# Changing a minibinder against a PPOX class F420-dependent oxidoreductase

How can one small protein satisfy both greasy and charged surfaces? That was the problem posed by this site on a PPOX class F420-dependent oxidoreductase, where aromatic and aliphatic side chains lay near arginines and lysines. Burying nonpolar groups is generally favorable, but a charge stripped of water needs a partner.

Nothing here rests on binding measurements; every structure and effect was predicted.

The target sequence: MTNSSITPVAFDESLRALLDAKNFASVATLGPDGAPHNSVVWIKREGDTVLFSSTDGRQKLRNLRRDPRVSLTVFDLANPYHSAEIRGTAEILPDADKRLPHELSHKYLGIDPPAEKDEETRLIIRVVPRRVVAFSA

The starting minibinder, 90 residues long: GEEDIEELKKELATEMLLDLPDPDYDDLSAEELKKKIKEVREFVRKYRKQLEKTDNPRRKELIKLGIAFLAMVVAVLEARLRELEEEEEQ

Structure prediction before any mutation:
Amino acid sequence: MTNSSITPVAFDESLRALLDAKNFASVATLGPDGAPHNSVVWIKREGDTVLFSSTDGRQKLRNLRRDPRVSLTVFDLANPYHSAEIRGTAEILPDADKRLPHELSHKYLGIDPPAEKDEETRLIIRVVPRRVVAFSA
Amino acid sequence: GEEDIEELKKELATEMLLDLPDPDYDDLSAEELKKKIKEVREFVRKYRKQLEKTDNPRRKELIKLGIAFLAMVVAVLEARLRELEEEEEQ
């Protein structure tokens, strides 16, 4: 197995700023019949990847377990003519300590998140980019 | 005040972070989607009224953030509803 089988795309400064600001992502995943499914999530950039959180059992996780292809679209809320699409693959990671919801709540709102029920299982979905399409008009 | 801002933050965190408006919409009927859309639109209307009543820049920023998020949620739910309605015509 060589490093060239998965080649991460480096983010430039403009894209990092778009992802680091309090913008929302539309996440596209593939349903069981191949149809696209969208949902809206908070995001956190980690190096040249993008993270979002989900509880287990959601349709987007079932979709990603079957087919890890994912697309994120982000618009700059301050200038919606500045946007990007990140196409990549999802890695699903445990988040037993619920670290990512805590980090996201602080990013967007500056507070600890509300307590969740003990039976709520949180996962980190890491989007490893393969292609970025940016737009600035 | 500061207590009012903290309560708004907690309310927004509940609405935006806990995946409550992130429906498993493949399992929802058209009727269930219409009910969810109505529910989210009521939150948006509530926040639009609050936005009109406040001069506090920090509160305005938080309310605008909530409205933007929930408006995107409505758009996603409406797209799914239209898809289901088109399938029924076949």
């Amino acid at each position: 197995m060589t490093n060239s089988s998965i080649t991460p795309v480096a983010f430039d400064e403009s894209l990092r700023a778009l992802l680091d600001a309090k913008n929302f992502a539309s996440v596209a995943t593939l349903g069981p019949d191949g149809a696209p499914h969208n949902s809206v999530v908070w995001i956190k950039r980690e190096g040249d990847t993008v993270l979002f959180s989900s509880t287990d059992g959601r349709q987007k996780l079932r979709n990603l377990r079957r087919d890890p292809r994912v697309s994120l679209t982000v618009f700059d809320l301050a200038n919606p003519y500045h946007s990007a699409e990140i196409r990549g693959t999802a890695e699903i990671l445990p988040d037993a300590d619920k670290r990512l919801p805590h980090e996201l709540s602080h990013k967007y709102l500056g507070i600890d998140p509300p307590a969740e029920k003990d039976e709520e299982t949180r996962l980190i979905i890491r989007v490893v980019p393969r292609r970025v399409v940016a737009f600035s008009a | 005040g500061e207590e009012d801002i903290e309560e708004l933050k907690k309310e927004l965190a509940t609405e935006m972070l806990l995946d409550l408006p992130d429906p498993d919409y493949d399992d929802l009927s058209a009727e269930e989607l219409k009910k969810k859309i109505k529910e989210v639109r009521e939150f948006v209307r509530k926040y639009r009224k609050q936005l009109e009543k406040t001069d506090n820049p920090r509160r305005k920023e938080l309310i605008k953030l909530g409205i933007a998020f929930l408006a995107m949620v409505v758009a996603v739910l409406e797209a799914r509803l239209r898809e289901l309605e088109e399938e029924e015509e076949q």

The binder's first helix lay against the target's Trp42, Leu109 and Pro114, and its third helix covered the target's Phe24 and Val40. A binder loop following the first helix reached the target's His37, Lys60 and Arg62. Each mutant was made from the running best and compared with it.

## p.Leu12Phe, p.Asp26Lys and p.Leu65Ile

This triple mutant was predicted to bind far worse and was set aside. The binder's Leu12 had touched the target's Leu109, its Asp26 had hydrogen-bonded to His37, and its Leu65 had rested on Phe24 and Tyr108. No reliable arrangement emerged, so the reversed charge could not be separated from the reshaped hydrophobic side chains.

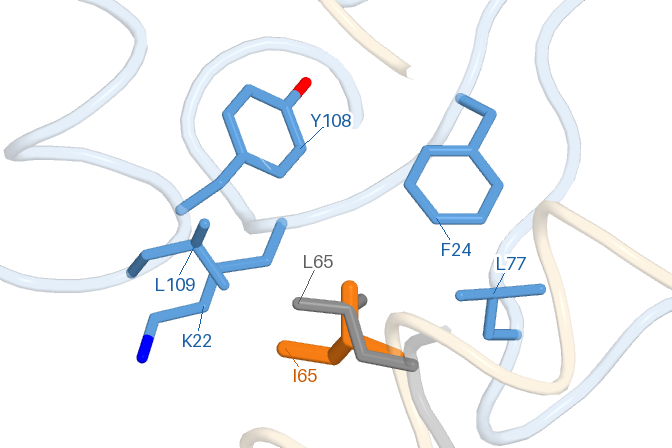
The change p.Leu65Ile near the target's Phe24 and Tyr108, with the old side chain gray, the new one orange and target residues blue. Each close-up shows one of several predicted models, with close polar atoms joined by dashes; the text follows the consensus of the predictions, so the two can differ.

## p.Leu17Val

With valine at position 17, the modelled interaction was essentially unchanged, and the starting design stayed. In the first helix, leucine had touched the target's Trp42, Pro101 and Pro113, with a backbone hydrogen bond to Arg122. The shorter valine kept only Trp42, suggesting that the more distant contacts added little.

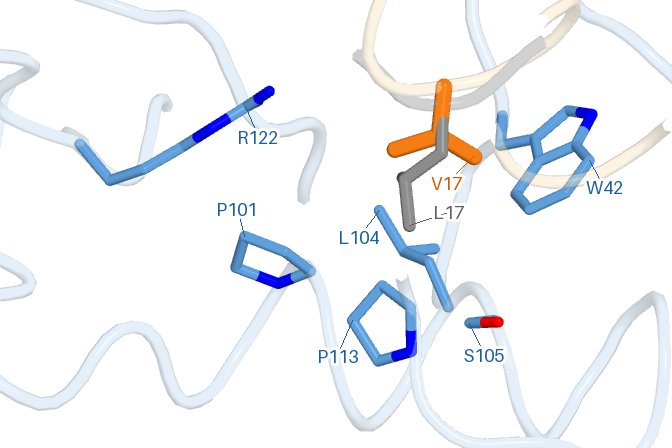
The change p.Leu17Val beside the target's Trp42, Pro101, Pro113 and Arg122.

## p.Glu6Trp, p.Met16Leu and p.Met72Trp

The calculation strongly disfavored this combination and could not place it confidently. The binder's Glu6 had only grazed the target's Ile111, whereas both methionines had lain on Phe24, with Met16 also reaching Trp42 and Met72 reaching Val40. Branched or bulky replacements may have fitted less readily than flexible methionine, although no change was isolated.

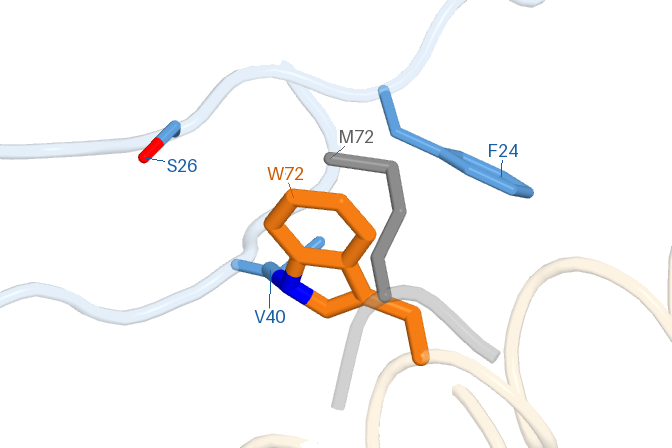
The change p.Met72Trp near the target's Phe24, Ser26 and Val40.

## p.Leu18Asn and p.Asp19Ser

These loop changes left predicted binding about the same and were not kept. The binder's Leu18 had leaned on the target's Pro114 and Glu116, and asparagine gave up those contacts. Neither aspartate nor serine at 19 had a steady partner. Elsewhere, the binder's Asp24 lost its salt bridge to the target's Arg62, while its Leu65 picked up Lys22. The loop seemed to tolerate some rearrangement.

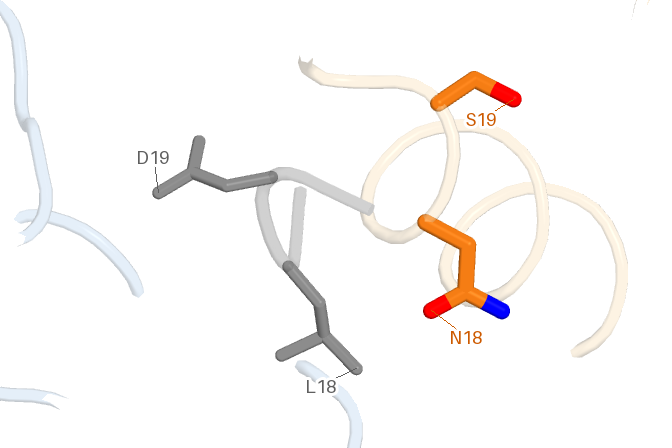
The changes p.Leu18Asn and p.Asp19Ser, with the old binder laid onto the new pose and no target residue near enough to draw.

## p.Leu20Met, p.Pro21Ala and p.Asp26His

The modelled interface improved with these three changes, and the mutant became the running best. The binder's Leu20 and Pro21 had lacked steady partners. Now Met20 reached the target's Trp42, and the backbone of Ala21 hydrogen-bonded to Thr55 and Arg58. Removing proline frees a backbone NH and relaxes the chain, which may have helped.

At position 26, histidine exchanged aspartate's hydrogen bond to the target's His37 for packing against His37 and Gln59. Some contacts disappeared too, including that between the binder's Met16 and the target's Phe24. The credit belonged to the set as a whole.

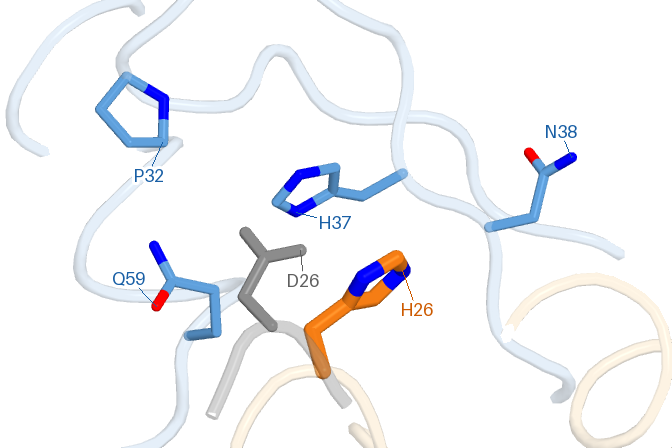
The change p.Asp26His beside the target's His37, Asn38 and Gln59.

## p.Met16Trp and p.Leu17Met

This pair was predicted to bind worse and was dropped. Both binder positions still touched the target's Trp42. However, tryptophan at 16 lost methionine's contact with Leu109, while methionine at 17 traded Ser105 and Pro113 for Pro101. Larger or longer side chains did not appear to buy better packing here.

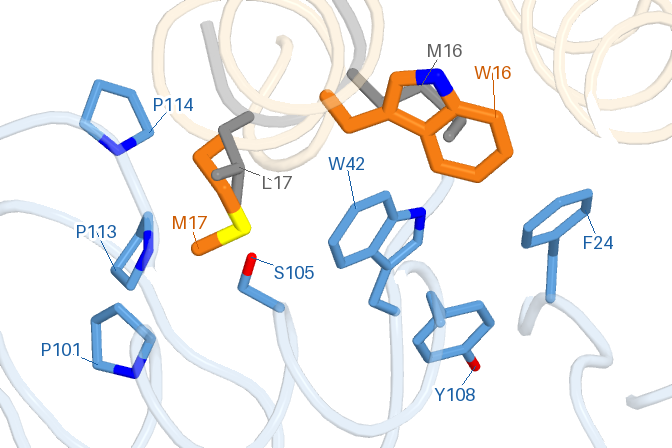
The changes p.Leu17Met and p.Met16Trp around the target's Trp42, Pro101 and Pro113.

## p.Leu65Lys and p.Phe69Tyr

With these third-helix changes, the modelled interaction became much weaker. Leucine at 65 had sat on the target's Phe24, but lysine merely brushed Lys22, Phe24 and Leu77. Tyrosine at 69 preserved phenylalanine's contacts with the target's Phe24, Val40 and Trp42. Lost packing and a positive charge near the target's Lys22 were plausible costs, though the added hydroxyl could also have contributed.

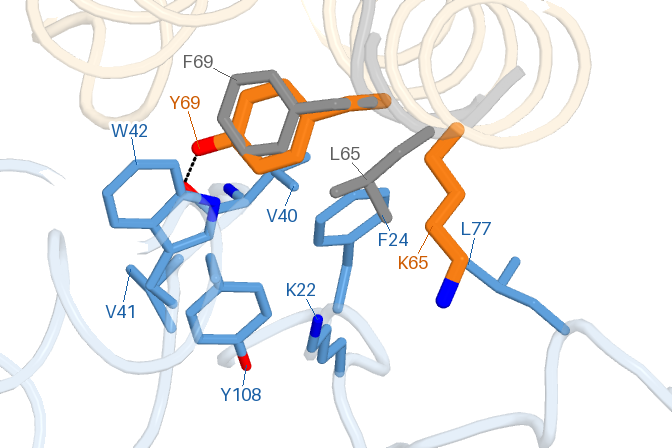
The changes p.Phe69Tyr and p.Leu65Lys near the target's Lys22, Phe24, Val40 and Trp42.

## p.Leu62Glu and p.Leu65Phe

The modelled interface deteriorated sharply for this mutant, which had no dependable placement. The binder's Leu62 had been at the fringe of the target's Leu109, and its Leu65 had been on Phe24. A charge beside a nonpolar surface or an ill-fitting ring might have been responsible, but there were no new contacts to judge from.

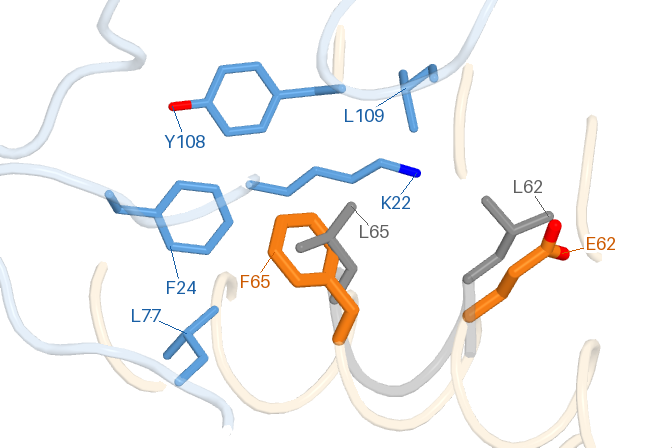
The changes p.Leu65Phe and p.Leu62Glu, laid onto the earlier pose near the target's Phe24, Tyr108 and Leu109.

## p.Lys10Phe, p.Leu12Trp and p.Asp24Leu

Together, these changes were heavily disfavored by the calculation, leaving the binder's position uncertain. Its Lys10 had skimmed the target's Ile111, and its Leu12 had contacted Leu109. Its Asp24 had hydrogen-bonded to the target backbone at Gln59 and Lys60, which a leucine side chain cannot do. That loss, or crowding from the new rings, could have contributed.

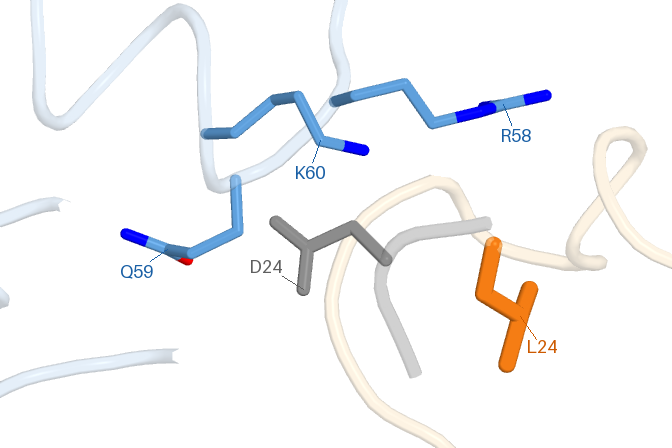
The change p.Asp24Leu, laid onto the earlier pose beside the target's Arg58, Gln59 and Lys60.

## p.Leu65Ile, p.Phe69Ser and p.Val76Ile

Far worse binding was predicted for this set, again without a trustworthy pose. Serine removed the binder ring that had spanned the target's Phe24, Val40 and Trp42, a likely cost. Isoleucine also altered the branching at 65, over the target's Phe24, and enlarged position 76, which had only lightly met Asn38 and Val40.

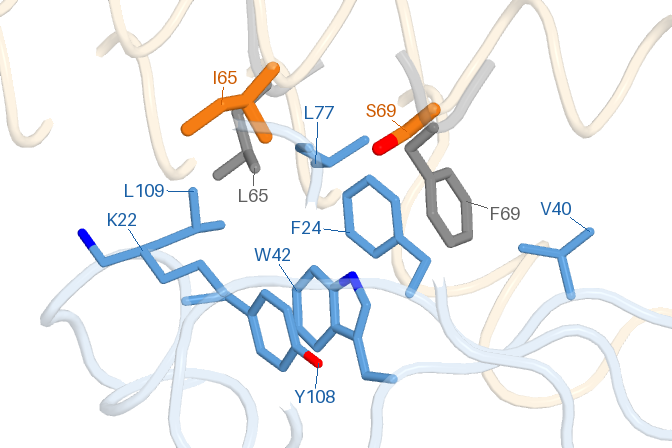
The changes p.Leu65Ile and p.Phe69Ser, laid onto the earlier pose near the target's Phe24, Val40 and Trp42.

## p.Lys9Tyr

This single change weakened the modelled interaction, so lysine stayed. In the first helix, lysine had lain against the target's Leu109 and Ile111, whereas tyrosine touched only Ile111. Lysine has a flexible hydrocarbon stem beneath its charge, and that stem perhaps followed this surface better than a rigid ring.

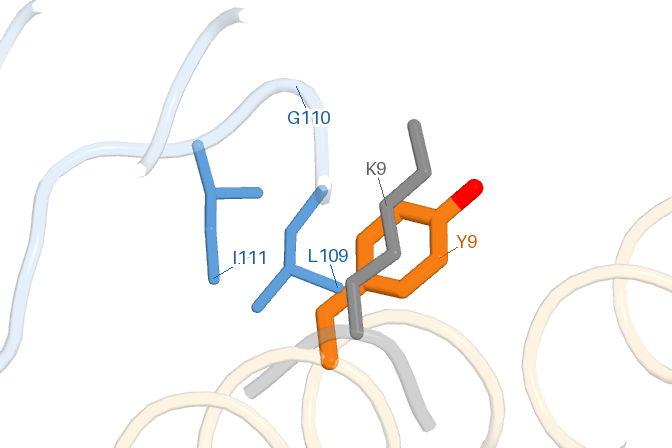
The change p.Lys9Tyr beside the target's Leu109, Gly110 and Ile111.

## p.Met16His, p.Asp22Asn and p.Phe69Tyr

The calculation disfavored this mutant. Histidine at 16 kept touching the target's Trp42 and added a hydrogen bond to it, but lost Leu109. Tyrosine at 69 retained the target's Phe24 and Val40 while losing Trp42. At 22, packing against the target's Arg58 gave way to a backbone hydrogen bond. The new polar contacts apparently did not repay the lost nonpolar ones.

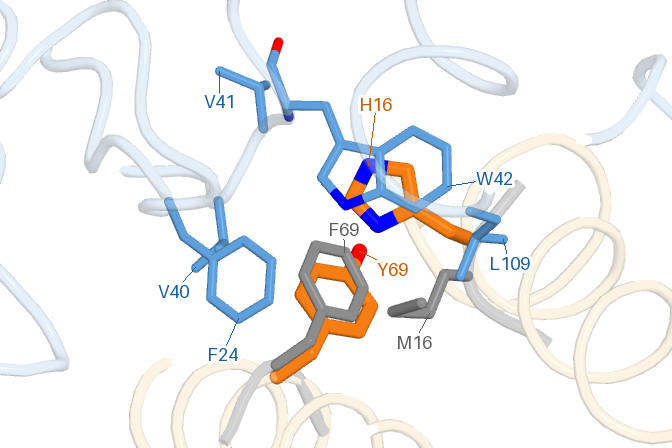
The changes p.Phe69Tyr and p.Met16His near the target's Phe24, Val40, Trp42 and Leu109.

## p.Met72Tyr and p.Val73Met

Predicted binding was worse with this third-helix pair. Tyrosine at 72 kept the target's Val40 and hydrogen-bonded to Ser26, but left Phe24, which methionine had covered. At 73, valine's faint contact with the target's Val40 vanished. Once more, a hydrogen bond seemed a poor exchange for hydrophobic packing.

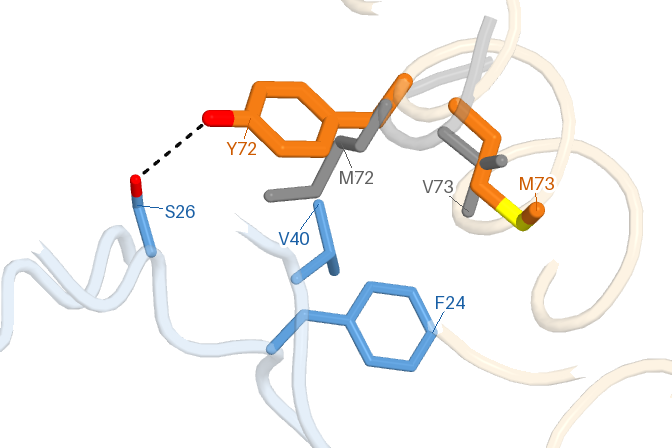
The changes p.Met72Tyr and p.Val73Met near the target's Phe24, Ser26 and Val40.

## p.Met16Ser, p.Asp27Leu and p.Phe69Leu

Here the modelled interface deteriorated greatly, and the binder shifted on the target. Serine at 16 held neither of methionine's target partners, Trp42 and Leu109. Leucine at 69 kept Phe24 but lost Val40 and Trp42, and leucine at 27 could not replace aspartate's salt bridge to the target's Arg62. All three regions lost contacts, so the blame could not be assigned.

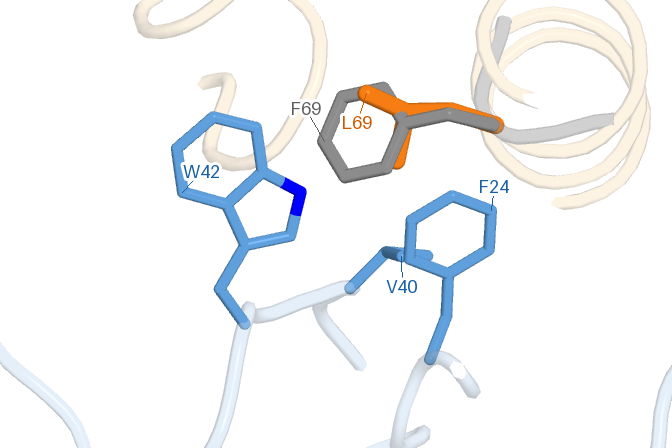
The change p.Phe69Leu beside the target's Phe24, Val40 and Trp42.

## p.Ala21Glu and p.Asp22Asn

The modelled interaction grew stronger with this loop pair, which was carried forward. Alanine at 21 had bonded through its backbone to the target's Thr55 and Arg58. Glutamate kept the Arg58 backbone bond and added a salt bridge to that arginine, along with packing and a hydrogen bond at Ser54. At 22, asparagine only grazed the target's Arg58, where aspartate had packed. Moving the negative charge along the loop may have aligned it better with the arginine, though neither change was tested alone.

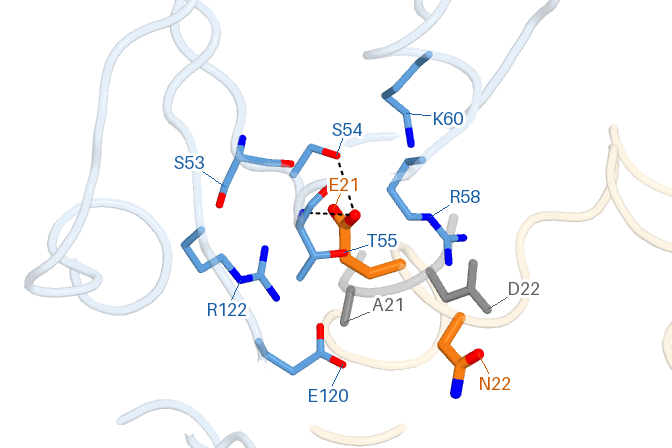
The changes p.Ala21Glu and p.Asp22Asn near the target's Ser54, Thr55 and Arg58.

## p.Tyr25Ala

This truncation was favored by the calculation and became the running best. Neither tyrosine nor alanine held a steady target contact, so direct contacts did not explain the gain. Nearby, the binder's Asp24 left the target's Arg58 and Gln59 for a salt bridge and a hydrogen bond with Lys60, while its Asp27 bonded to the backbone of Gln59. Removing the ring may have let the loop settle differently.

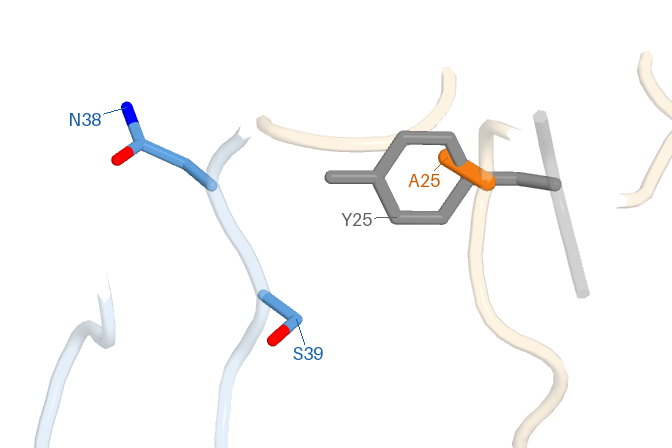
The change p.Tyr25Ala near the target's Asn38 and Ser39.

## What this target wants from a binder

That last mutant was the best overall, with a confidently modelled interface, and was predicted to bind far better than the start. It carried p.Leu20Met, p.Pro21Glu, p.Asp22Asn, p.Tyr25Ala and p.Asp26His, all in the loop.

The final sequence: GEEDIEELKKELATEMLLDMENPDAHDLSAEELKKKIKEVREFVRKYRKQLEKTDNPRRKELIKLGIAFLAMVVAVLEARLRELEEEEEQ

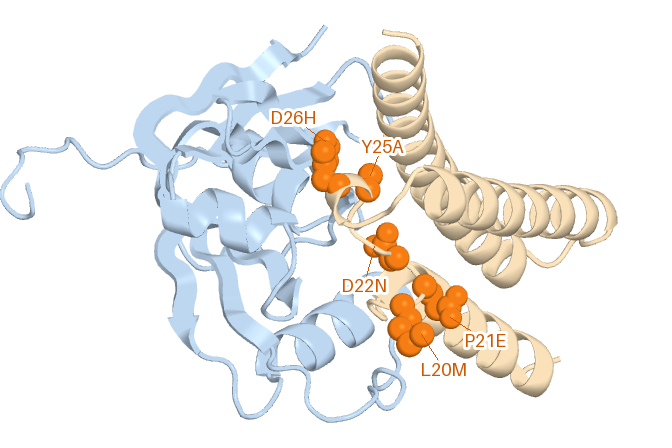
The final complex, with the target pale blue, the binder pale orange and side chains that differ from the start shown as orange spheres.

The predictions favored preserving the helices' nonpolar face. The binder's Phe69 spanned the target's Phe24, Val40 and Trp42, supported by Leu65 and flexible Met72 on Phe24, and by Met16 on Trp42. The binder's Lys9 and Leu12 covered the target's Leu109, while position 17 accepted either leucine or valine.

In the loop, the predictions favored acidic side chains facing the target's basic residues, with a small residue at 25. The binder's Asp19 finally paired with the target's Arg58 and Arg122, its Asp24 with Lys60, and its Asp27 with Arg62, while its His26 lay against His37 and Gln59. The binder's Met20 and Glu21 were no longer among the steady contacts, so the exact pairings deserved less trust than the charge complementarity.

Although most changes came in groups, the pattern argued against new bulky rings on the helices, polar groups in place of hydrophobic packing, and leucine in place of the loop aspartates at 24 and 27.